The target is dTDP-4-dehydrorhamnose 3,5-epimerase, an enzyme of rhamnose biosynthesis. Its site is a proline-rich, largely nonpolar patch of loops and a short helical turn, which a 94-residue minibinder covers with two helices. All structures and outcomes here are computed predictions, unconfirmed by experiment.

Target sequence: MKFQETRLTGSYVVDILAAADERGWFARTFCIDEFRKIGFNANWMQLNHSFTNTTGTIRGMHYQLPPFAEIKLVRCIAGAAFDVIIDLRKNSNTFLKWFGTELSADNKKMIYIPEGFAHGFQTLTDNCELVYHHSQFYTPCSEAGIKYDDPAINIQWPNTVTNISKRDEEHPYLSKNFDGIKI

Starting binder: SERFRFSEADQEVLKKQLQKIVQIVYEQGNPAAIEAARIFARLLSALIIDGYNEEEFEQTSREFMAAIRGLPEATRREVREEIRELRRLFRAAR

In silico complex, binder last:
Amino acid sequence: MKFQETRLTGSYVVDILAAADERGWFARTFCIDEFRKIGFNANWMQLNHSFTNTTGTIRGMHYQLPPFAEIKLVRCIAGAAFDVIIDLRKNSNTFLKWFGTELSADNKKMIYIPEGFAHGFQTLTDNCELVYHHSQFYTPCSEAGIKYDDPAINIQWPNTVTNISKRDEEHPYLSKNFDGIKI
Amino acid sequence: SERFRFSEADQEVLKKQLQKIVQIVYEQGNPAAIEAARIFARLLSALIIDGYNEEEFEQTSREFMAAIRGLPEATRREVREEIRELRRLFRAAR
Repeated sequence: MKFQETRLTGSYVVDILAAADERGWFARTFCIDEFRKIGFNANWMQLNHSFTNTTGTIRGMHYQLPPFAEIKLVRCIAGAAFDVIIDLRKNSNTFLKWFGTELSADNKKMIYIPEGFAHGFQTLTDNCELVYHHSQFYTPCSEAGIKYDDPAINIQWPNTVTNISKRDEEHPYLSKNFDGIKI
Repeated sequence: SERFRFSEADQEVLKKQLQKIVQIVYEQGNPAAIEAARIFARLLSALIIDGYNEEEFEQTSREFMAAIRGLPEATRREVREEIRELRRLFRAAR
């Protein structure tokens, strides 16, 4: 696999190496030895799969508070999404900066998201499916969110929002005094 | 064997108190105590969301307090007091 660090320190866009022949293709999507080289030192506790039916749907922006902060590895297996991460780490050189990239079944890209980041996406196609690896259990009492259109972050979404859950629509803007998550 | 289920508004209050307790332990930086706090939070989150049982709350709280015996006495007193508040909130929401 090829790992390209984003401008948000410790996050990576991951390109898989597909071996193709007349039957199709085969690729490794996770290898503990390769991910250890970029600093992965955890276990995957849960894997999740989402289906989102409508283009322009937003899910996010989600994170969990310590000690349930999580590493994520996210890929798209059907359709395409604009995947967005926000660095929430206290004292980070990229604090409150965001990065976005297209994940699609066609490009096979993945995004590696360290602890202390918020995550969300907007679908670029109908019938979009993502697969998620999580280093922590979903923990309702530690669950937190940031509103997708927070002016302090100012994410440049590619499309008009067509659908969003009530929960995600109701996430707060960051407070003026938010100084980050201690990881 | 039906469990009492809280309203969404009551669940949010209970979740905040639970996270407060866990945060006190997390700030101590003791790995074993942090793992105990993770177990405590997962078990009590199930009671808040999936259905409350007082015996399970008390058992889980006793196990948690036993698991953090290595922390400073002042910290353990603070945690115990915040668990008492969580108990009060559970009872008030019933």

Each design mutates the baseline, the best binder so far.

The first design makes I49V in helix 2, where isoleucine rests on target P140. Bottom line on I49V: predicted binding is essentially unaffected, and the baseline stays. Valine still reaches P140, so the extra carbon seems dispensable.

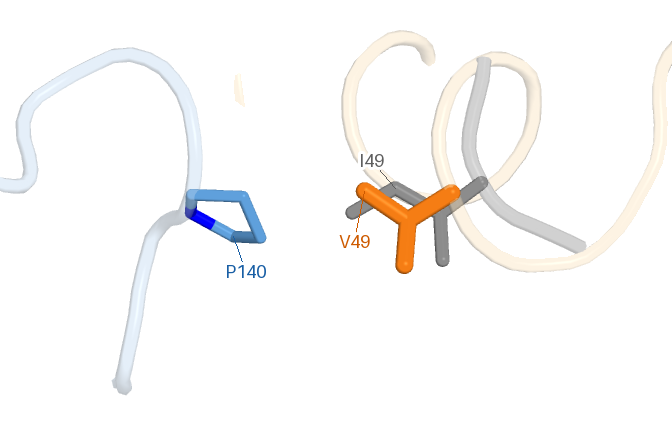
I49V beside target P140, with the old side chain gray, the new one orange and the target blue. The close-ups each come from a single predicted structure, whose polar contacts are dashed; the text counts only contacts that most of the models share.

K15I replaces a helix 1 lysine that lies against target P140 and C141. For K15I, the model expects binding to fall sharply, so lysine stays. No reliable bound arrangement emerges. Isoleucine branches close to the backbone and may fit this helical position badly.

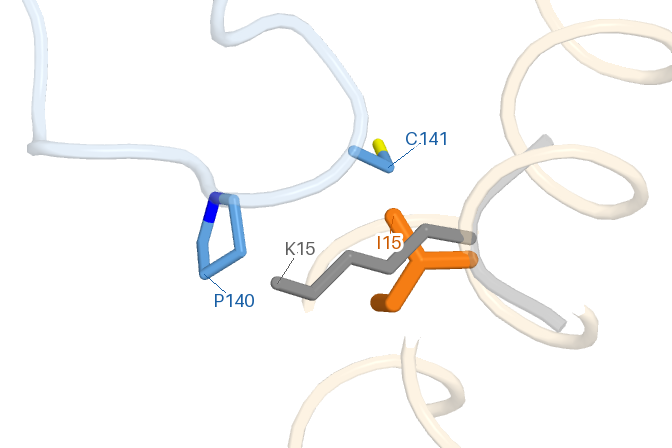
K15I with target P140 and C141.

Y26I changes a helix 1 tyrosine that covers target P66 and P67. Think of Y26I as a major downgrade to predicted binding, and it is dropped. The binder can no longer be placed with confidence. Aromatic rings stack well on prolines, and isoleucine probably cannot replace that flat face.

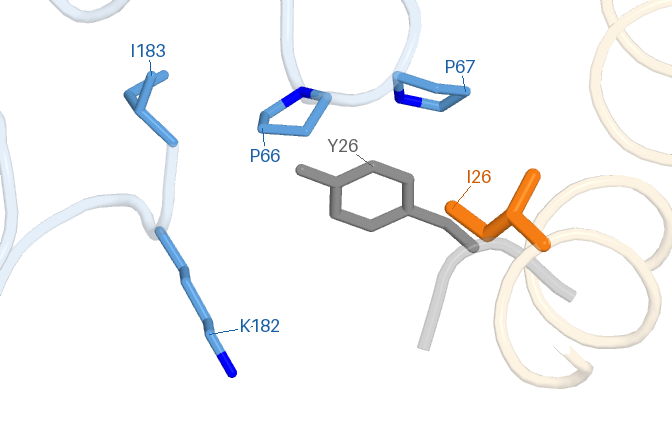
Y26I with target P66, P67, K182 and I183.

S45D alters a helix 2 serine that touches target P140. Next to the baseline, the S45D variant is predicted to bind far better, and it becomes the new baseline. Aspartate contacts both P140 and C141 and hydrogen-bonds to the C141 backbone. A carboxylate suits the exposed NH groups at the start of a helical turn, which likely explains the gain. Meanwhile, binder Q23 takes over from binder Q19 in bonding to the target's P66 backbone, and Q19 leaves target S142.

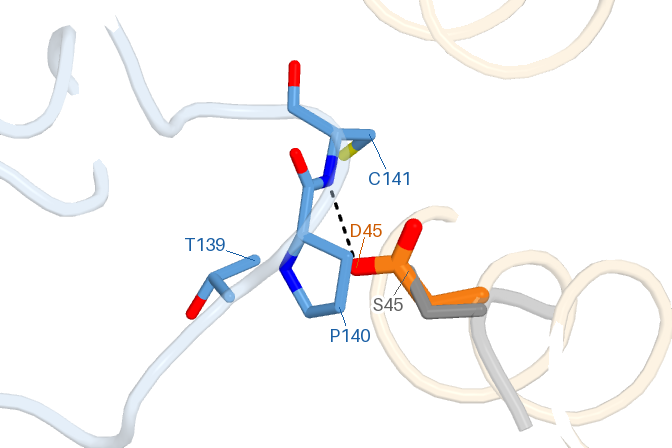
S45D with target T139, P140 and C141.

L18P puts proline in helix 1, where leucine meets target C141. The bottom line is poorer predicted binding, so leucine remains. Proline still touches C141, but binder K15 loses target P140 and C141, and the P66 bond passes back to binder Q19. Proline probably distorts the helix and shifts its neighbors.

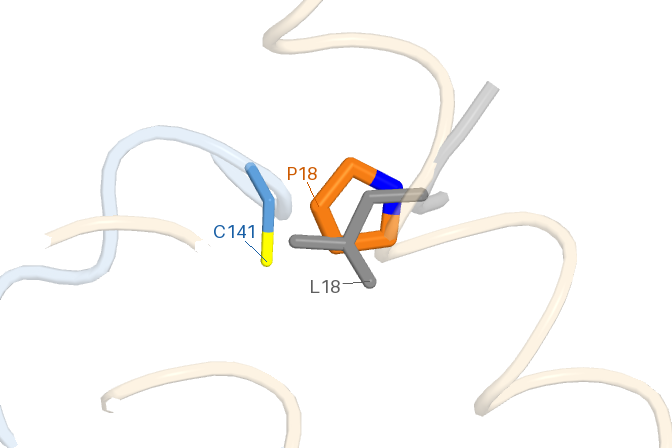
L18P with target C141.

V22Y in helix 1 and I34F in helix 2 together enlarge two residues that sit against target P67. For this pair, the model expects binding to fall steeply, and neither is kept. There is no trustworthy complex to inspect. Crowding around P67 is plausible, though either mutation could be responsible.

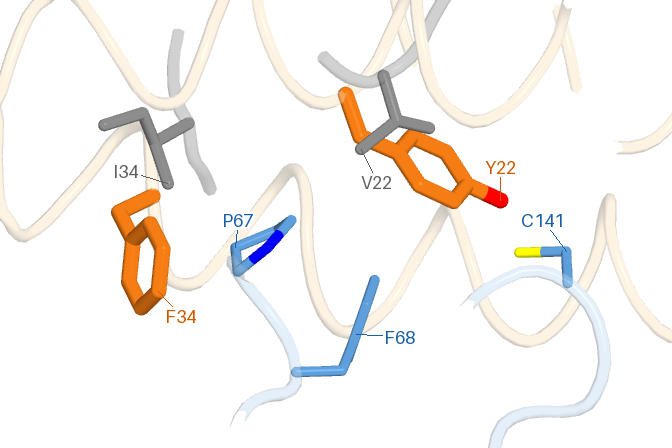
V22Y and I34F with target P67, F68 and C141.

Q23N shortens the helix 1 glutamine that bonds to the backbone of target P66. Think of Q23N as roughly neutral for modelled binding, leaving the baseline unchanged. Asparagine makes no lasting contact, and binder I34 slips off target P67. However, binder Q19 regains the P66 bond and its contact with target S142, which may compensate.

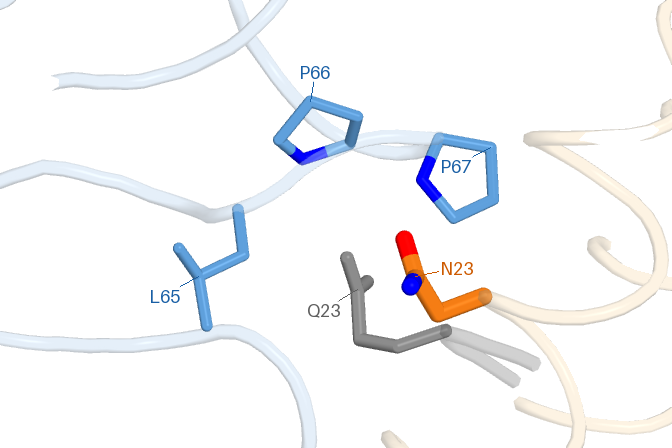
Q23N with target L65, P66 and P67.

K15E and L18F come together in helix 1, where the lysine touches target P140 and both old residues touch C141. Next to the baseline, this variant is expected to bind far worse and is set aside. Its placement on the target is uncertain. The reversed charge, the bulkier ring or both could be at fault.

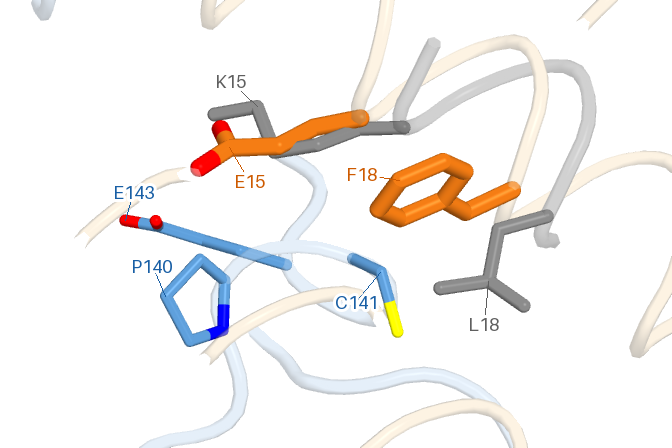
K15E and L18F with target P140, C141 and E143.

K15L changes the same lysine over target P140 and C141, this time alone. Bottom line on K15L: improved predicted binding, and it joins S45D in the baseline. Leucine keeps both contacts, while binder Q23 gains one with target L65. Since isoleucine fares so differently here, shape probably matters as well as nonpolar character: leucine branches farther out and sits more comfortably in a helix.

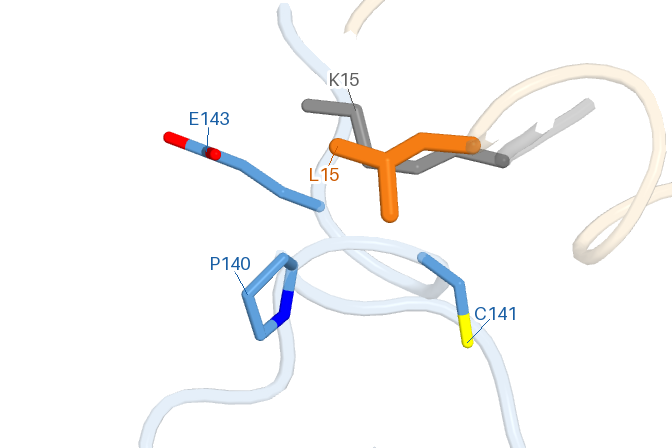
K15L with target P140, C141 and E143.

Q23E puts a charge where glutamine touches target L65 and bonds to the P66 backbone. For Q23E, the model expects binding to fall, so glutamine stays. Glutamate has no stable target contact, and binder Q19 loses a bond to the backbone of target C141, although binder E27 gains a salt bridge with target K182. Glutamate cannot donate a hydrogen bond to a backbone carbonyl, and the likely trouble is that no neighbor takes over at P66.

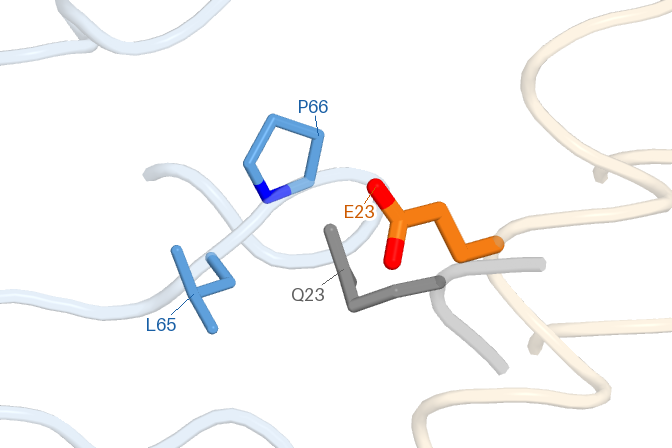
Q23E with target L65 and P66.

K16R changes a helix 1 lysine with no regular target contact, and its companion A41V changes a helix 2 alanine against target F68. Think of the pair as a downgrade to predicted binding, with neither carried forward. Arginine stays clear of the target. Valine touches F68 and C141, while binder R42 loses a contact with F68. Valine may crowd a tight spot, but its effect is not isolated.

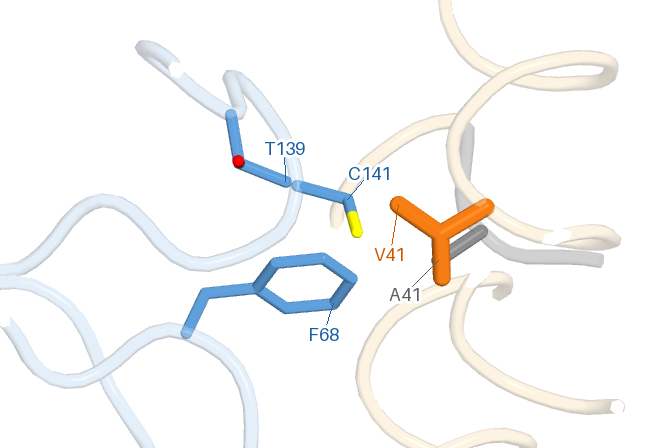
A41V with target F68, T139 and C141.

I34Y replaces the helix 2 isoleucine that leans on target P67. Next to the baseline, the I34Y variant binds far worse in the prediction and is discarded. Tyrosine makes no persistent contact. The Q23N design loses the same contact at no clear cost, so the problem may be accommodating a large, polar-tipped ring.

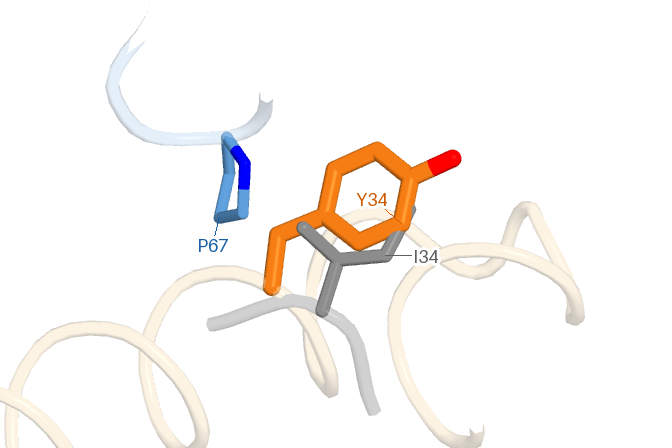
I34Y with target P67.

L15I and D45Y change two residues that both contact target P140 and C141, the aspartate also bonding to the C141 backbone. The bottom line is much poorer predicted binding, and the baseline stands. No dependable binding geometry results. Losing the carboxylate and introducing the isoleucine already disfavored at position 15 could each contribute.

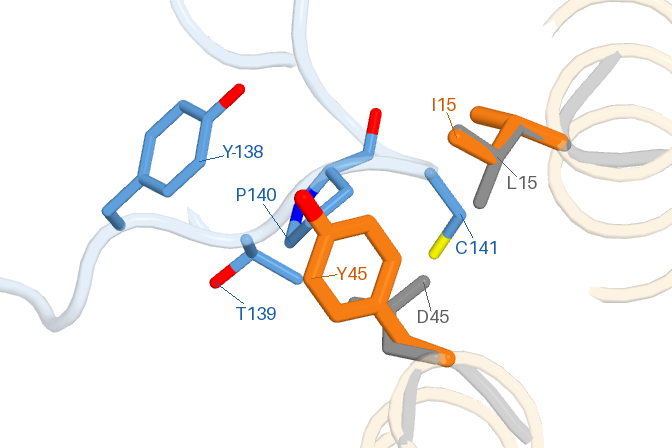
D45Y and L15I laid onto the earlier design's pose, with target Y138, T139, P140 and C141.

D45N swaps that aspartate, on target P140 and C141, for its neutral amide counterpart. For D45N, the model expects binding to fall, so aspartate is retained. Asparagine keeps both contacts and the backbone bond, so contacts alone do not explain the drop. A charged acceptor may simply make the stronger bond.

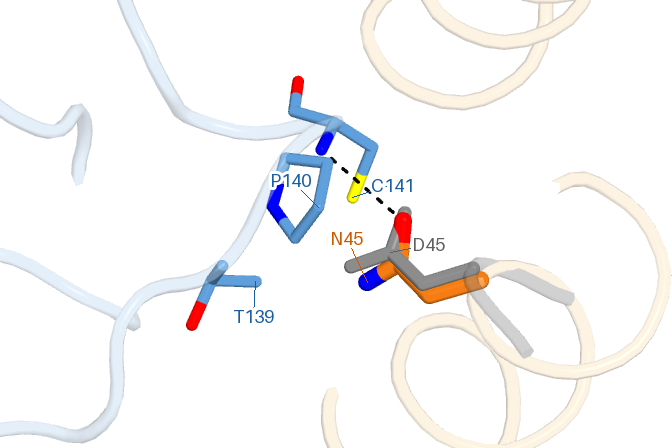
D45N with target T139, P140 and C141.

Q23L and A41F replace the glutamine at target L65 and P66 and the alanine facing target F68. Think of this combination as a severe downgrade to expected binding, and both are left behind. The model finds no convincing placement. Leucine's side chain cannot hydrogen-bond and phenylalanine may be too large, but their effects cannot be separated.

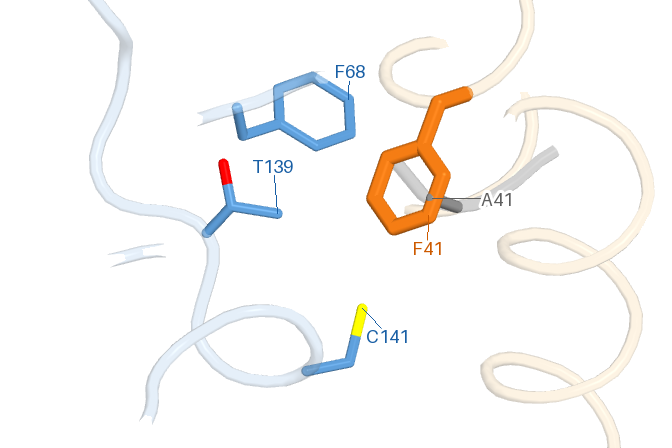
A41F with target F68, T139 and C141.

Q19F and R38K are made together. The helix 1 glutamine touches target L65 and C141 and bonds to the C141 and E143 backbones, while the helix 2 arginine lies on target P67 and F68. Next to the baseline, this variant is predicted to bind better, and both mutations are adopted. Phenylalanine gives up those bonds and nestles against L65, C141 and S142. Lysine keeps arginine's contacts and adds a bond to the P67 backbone. Elsewhere, binder V22 gains target F68 and binder D45 gains target T139, while binder Q23, Y26 and R42 let go of target L65, K182 and F68, respectively. Better nonpolar packing, the lysine's bond or both may account for the improvement.

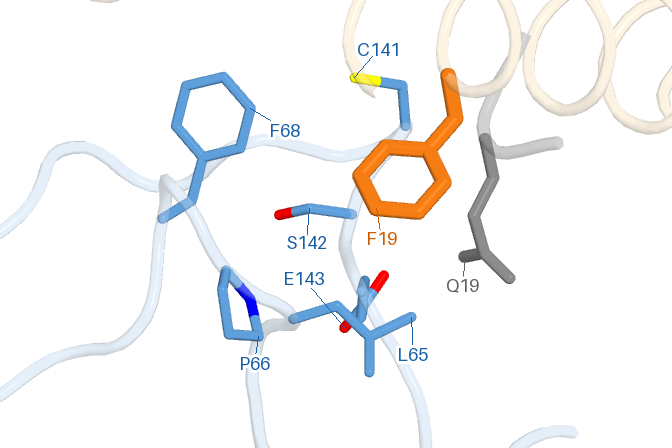
Q19F with target L65, P66, F68, C141, S142 and E143.

The best design overall carries K15L, Q19F, R38K and S45D, and is predicted to bind far better than the start, with a confidently modelled interface.

Final binder: SERFRFSEADQEVLLKQLFKIVQIVYEQGNPAAIEAAKIFARLLDALIIDGYNEEEFEQTSREFMAAIRGLPEATRREVREEIRELRRLFRAAR

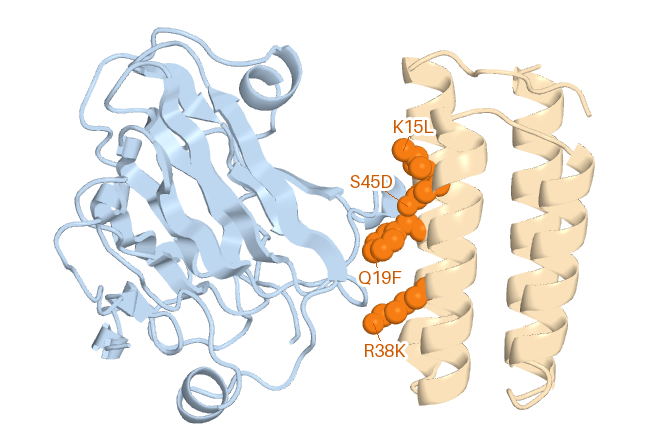
The final complex, with the target pale blue, the binder pale orange and side chains that differ from the start as orange spheres.

The predictions favor a binder that covers this target's nonpolar surface while hydrogen-bonding to its exposed backbone. At target P140 and C141, they favor aspartate at binder position 45, ahead of asparagine or serine, and leucine at 15, supported by L18 and either isoleucine or valine at 49. Along the target loop from L65 to F68, they favor the binder's aromatic Y26, compact V22, I34 and A41, a hydrogen-bond donor such as Q23 for target P66, and F19 with K38, a pair tested only together.

They disfavor isoleucine at binder positions 15 and 26, proline at 18, glutamate at 23 and tyrosine at 34. Larger side chains at 22 and 41 also look risky, though that evidence comes only from paired mutations.